# Substitutions in a minibinder against an FHA domain-containing protein

The target was an FHA domain-containing protein from Lachnospiraceae.

Target sequence: MEKNLNEWRCRAEVEIPPRKQSGFQEEILIREEILPLNKKNHWTGKAYVIRMRTDEKMEVKKSPFIIGKSADVDYTIQGNPAISRRHAYIAEENGIYFLKDLNSLNHTFVDGKSIQSQEKLEDGKFFYLADEKFQFRID

Starting binder sequence: QLSFATREAIKRYEARRRGLDPEKYKEGIKEAARELLELFGGEPPFEFIYNQLVRYHKEERAAAQ

All structures and changes in binding were computed predictions, not measurements.

## Binder helix 1 and the end of helix 3

The first candidate changed E to H at position 8 and K to I at position 11, and its predicted recognition of the target improved greatly. Neither original residue, both in helix 1, had made steady contact. H8 packed against target P81 and hydrogen-bonded to target D131, an acidic residue that probably suits histidine better than glutamate, while I11 made no lasting contact.

The pose also shifted, bringing binder Q1, L2 and F4 against target R53. Binder S3 lost its hydrogen bond to target D131, and binder E43 its packing against target Y128 and K133. Neither substitution could be credited alone, and both were carried into the template, the best design so far.

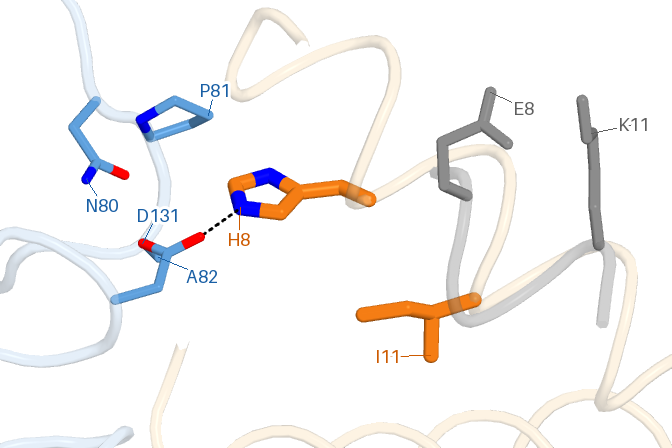
E to H at position 8 and K to I at position 11, with old side chains in gray, new ones in orange, and target N80, P81, A82 and D131 in blue. Only one of the repeated predictions is pictured each time, with dashes for its possible hydrogen bonds; a bond that most other predictions lack is treated as absent in the text.

Introducing K to R at position 58 left predicted affinity about the same. The exchange conserved a positive charge in helix 3, and although the pose moved, neither side chain steadily engaged the target. The template kept K58.

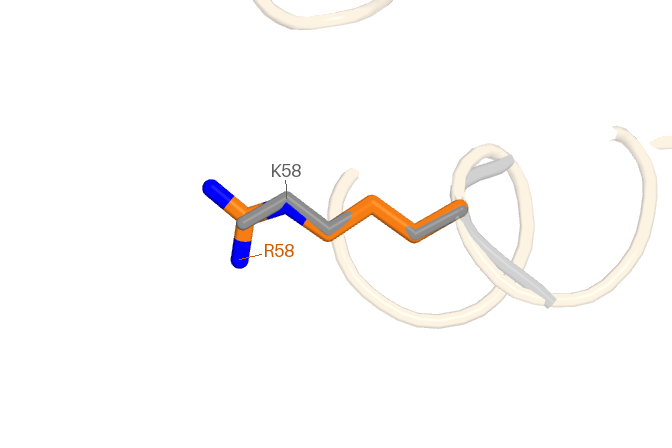
K to R at position 58, with no target residue close enough to draw.

With E to L at position 60, the binder's modelled hold on the target was essentially unchanged. The pose shifted again, but this helix 3 site lacked stable contact whether acidic or hydrophobic. The substitution was not adopted.

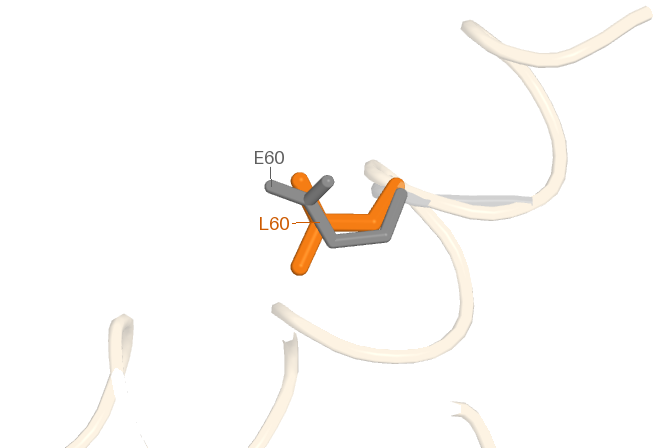
E to L at position 60, with no target residue nearby.

## Binder helix 3 and the loop at position 28

A candidate combining G to E at position 28, E to M at position 47 and Q to N at position 52 was judged a far poorer binder in the prediction. In the template, loop residue G28 had no steady contact, and Q52 in helix 3 only grazed target N106. Binder E47, in the same helix, rested against target F109 and hydrogen-bonded to the backbone and side chain of target S114.

Methionine could hardly replace those bonds, but no reliable pose emerged and the three effects could not be separated. The template was retained.

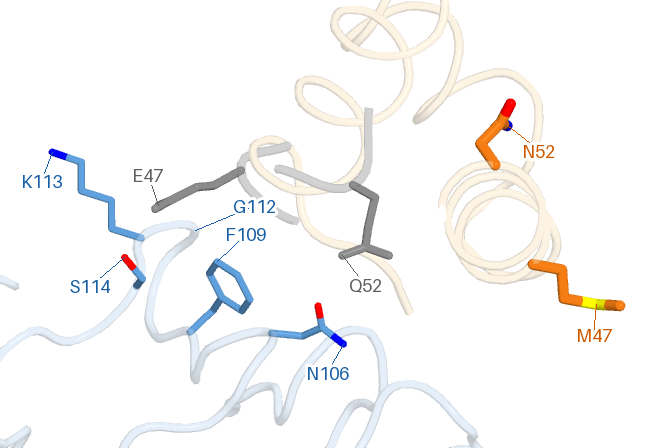
E to M at position 47 and Q to N at position 52, beside target N106, F109 and S114.

G to A at position 28 registered as a predicted regression from the template. Neither residue steadily touched the target, yet the pose moved, parting binder Q1 from target R53 and binder H8 from target P81. Glycine permits backbone conformations that other residues disfavor, so this loop may have helped position the binder's N-terminal region. G28 was kept.

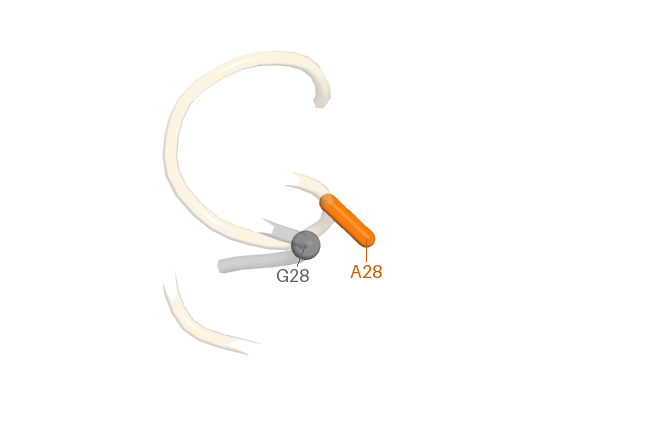
G to A at position 28, with no target residue in range.

Engineered into the template together, Y to R at position 13 and G to A at position 28 greatly loosened predicted binding. Neither site made stable contact before or after, and the shifted pose again separated binder H8 from target P81. The loss exceeded that with A28 alone, suggesting that R13 in helix 1 added a cost in this setting, although the contacts did not show why. The pair was rejected.

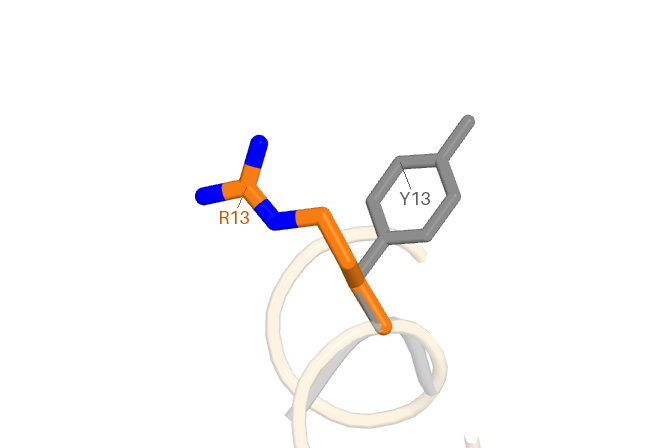
Y to R at position 13, with no target residue close by.

## The binder's N-terminal region, the loop at position 43 and helix 3

When L to A at position 2, E to D at position 43 and E to R at position 47 were made, predicted recognition deteriorated sharply. Binder L2 had bonded to target R53 through its backbone, which alanine could in principle also do. Binder E43 had reached from its loop to form a hydrogen bond with target Y128 and a salt bridge with target K133.

The shorter aspartate may have missed these partners, and arginine at position 47 could not accept hydrogen bonds from target S114 as glutamate can. Without a dependable pose, these explanations remained conjecture, and the template stood.

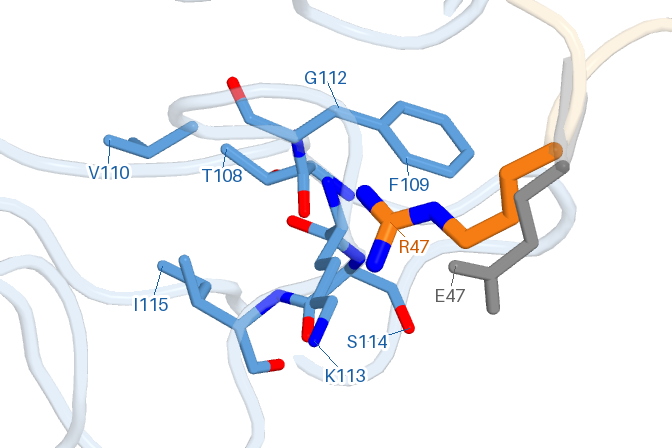
E to R at position 47, near target F109, K113 and S114.

Introducing F to A at position 4, R to V at position 7 and E to R at position 47 greatly decreased predicted affinity. In helix 1, F4 had lain against target R53, N80, D131 and E132, while R7 had formed a salt bridge with target D131 despite the nearby positive charge of target R53. The candidate removed the ring and that charge pair while also reversing the charge facing target S114. It could not be placed with confidence, no single change could be blamed, and none was kept.

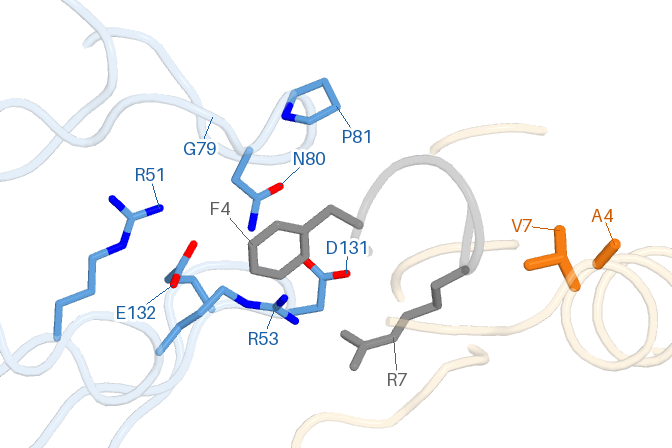
F to A at position 4 and R to V at position 7, facing target R53, N80, D131 and E132.

With R to H at position 7 and E to M at position 43, the modelled hold on the target became much looser. The original residues had formed salt bridges with target D131 and K133, respectively. A mostly neutral histidine and a nonpolar methionine would be poor partners for those charges, though either or both could have caused the loss. No trustworthy pose was obtained, and the template was unchanged.

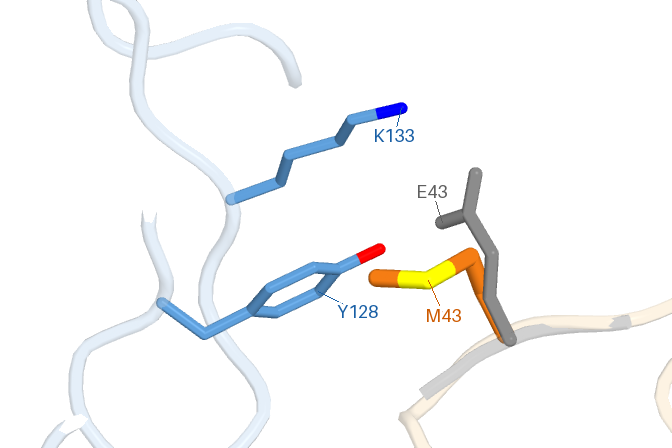
E to M at position 43, beside target Y128 and K133.

R to H at position 55 counted as a loss for predicted binding. Arginine had brushed target L105 and N106 from helix 3, whereas histidine made no steady contact in the shifted pose. Even that light contact appeared useful, perhaps requiring arginine's reach, and R55 stayed.

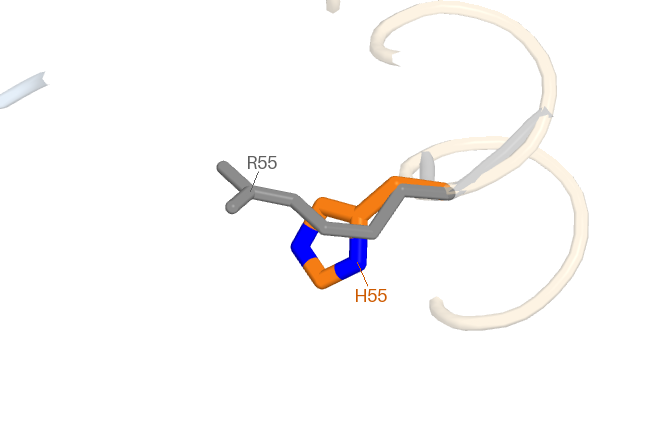
R to H at position 55, with no target residue near enough to show.

Q to W at position 1 with R to K at position 7 marked a large predicted step back from the template. W1 packed against target R53 as glutamine had, but K7, though still positive, did not maintain the salt bridge to target D131. As the pose moved, binder L2 lost its backbone bond to target R53 and binder H8 left target P81. Arginine's longer, forked side chain may have mattered beyond its charge, but an effect of W1 could not be excluded. Both changes were discarded.

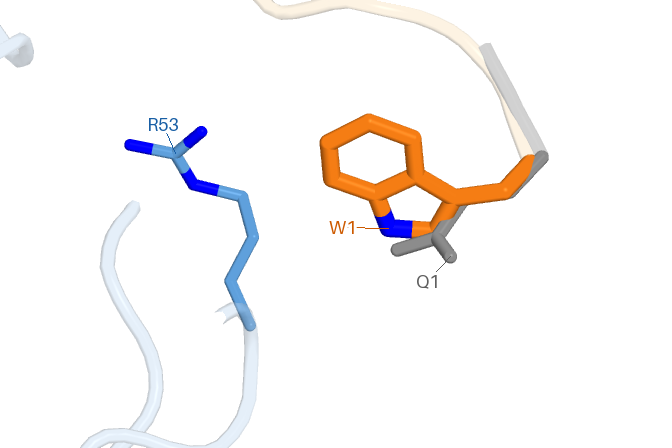
Q to W at position 1, next to target R53.

Built into the template, F to D at position 4 and Q to K at position 52 severely weakened predicted binding. The first replaced a well-packed ring with a negative charge near target D131 and E132, where repulsion was plausible. The second put a positive charge at a site that had scarcely reached target N106. The pose was uncertain, neither effect was isolated, and the template remained.

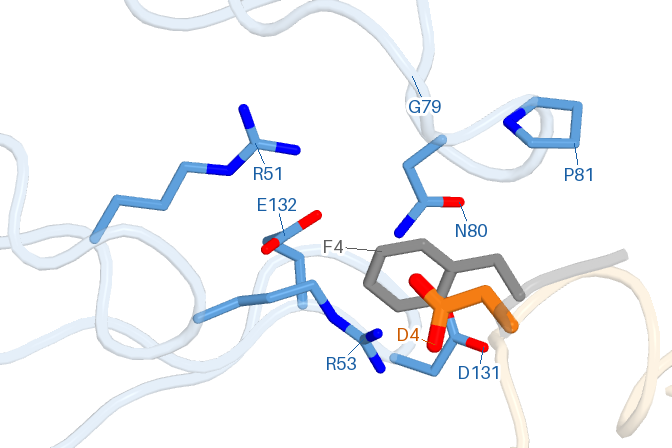
F to D at position 4, among target R53, N80, D131 and E132.

## The periphery of binder helices 1 and 3

When I to L at position 10, Y to R at position 13 and E to L at position 60 were combined, predicted recognition improved. None of these helical sites made steady target contact in either form, but binder P44 gained packing against target Y128. The benefit was presumably indirect, perhaps through the arrangement of the helices.

L60 alone had been neutral and R13 had accompanied a loss when paired with A28, but L10 was never tested separately, so the gain belonged to the combination. All three entered the template.

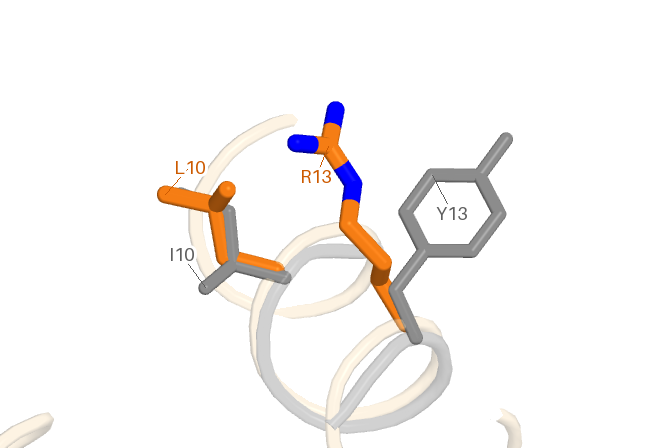
I to L at position 10 and Y to R at position 13, with no target residue within drawing distance.

Introducing Q to Y at position 52 increased predicted affinity. Glutamine had only skimmed target N106, and tyrosine itself made no stable contact. However, binder R55, about a helical turn away, now packed against target L105 and hydrogen-bonded to target N106. The ring may have helped orient that arginine, and Y52 was carried forward.

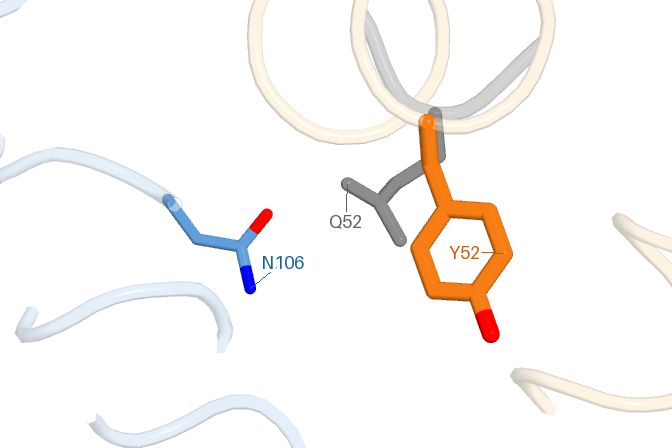
Q to Y at position 52, near target N106.

## The surface around target D131

With F to H at position 4, the binder's computed grip on the target loosened. Histidine still packed against target R53, N80, D131 and E132, and added hydrogen bonds to each, so the contacts alone did not explain the decline. Those bonds may not have repaid the cost of removing a polar ring from water. The template kept F4.

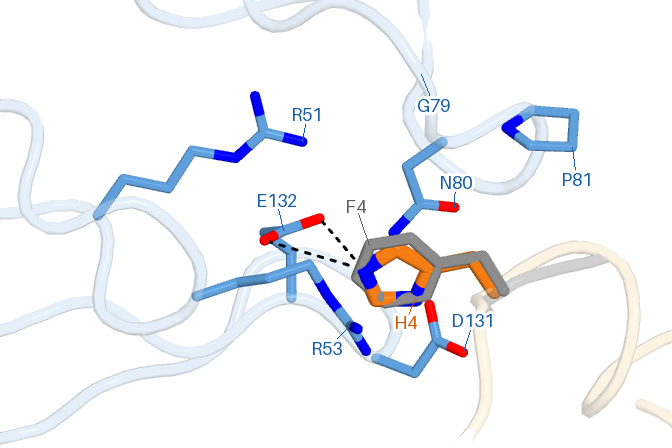
F to H at position 4, with target R53, N80, D131 and E132.

P to H at position 44 was rated a heavy loss for predicted binding. Proline had nestled against target Y128 and D131, which histidine only brushed. Binder E43 now bonded to target Y128 through its backbone instead of its side chain, and binder R7 lost both its salt bridge to target D131 and its hydrogen bond to that residue's backbone. The compact, rigid proline probably shaped this loop and supported the neighboring contacts, and it was retained.

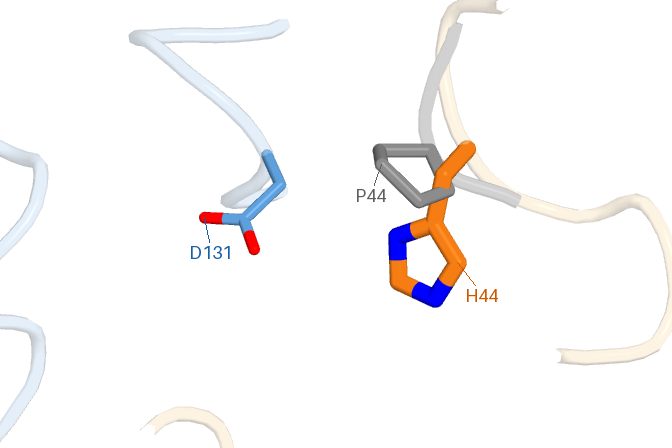
P to H at position 44, beside target D131.

## The interface as a whole

The best design was the template that acquired Y52, and it was predicted to bind far better than the starting binder. Its other new residues were H8, L10, I11, R13 and L60.

Final binder sequence: QLSFATRHALIRREARRRGLDPEKYKEGIKEAARELLELFGGEPPFEFIYNYLVRYHKELRAAAQ

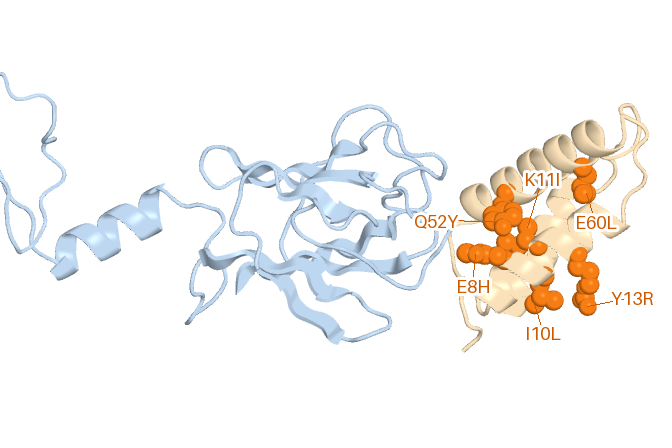
The final complex, with the target in pale blue, the binder in pale orange and side chains that differ from the start as orange spheres.

The predictions favored a binder that surrounded target D131. Helix 1 supplied a nonpolar aromatic ring at position 4, an arginine salt bridge at position 7 and a histidine hydrogen bond at position 8, while the backbone at position 2 held target R53. A proline at position 44 packed against target Y128 and D131. Binder P45 and F48, neither of which was varied, provided hydrophobic packing around target F109.

Long polar side chains completed the favored interface: glutamate at position 43 for target Y128 and K133, glutamate at position 47 for target S114, and arginine at position 55 for target L105 and N106, apparently assisted by tyrosine at position 52. The evidence for positions 7, 8, 43 and 47 came only from contacts and combined substitutions.

Single substitutions argued against histidine at positions 4, 44 and 55, and against exchanging the loop glycine at position 28 even for alanine. The predictions also disfavored every combination that replaced binder R7, E43 or E47, including those that conserved the charge at position 7 or 43.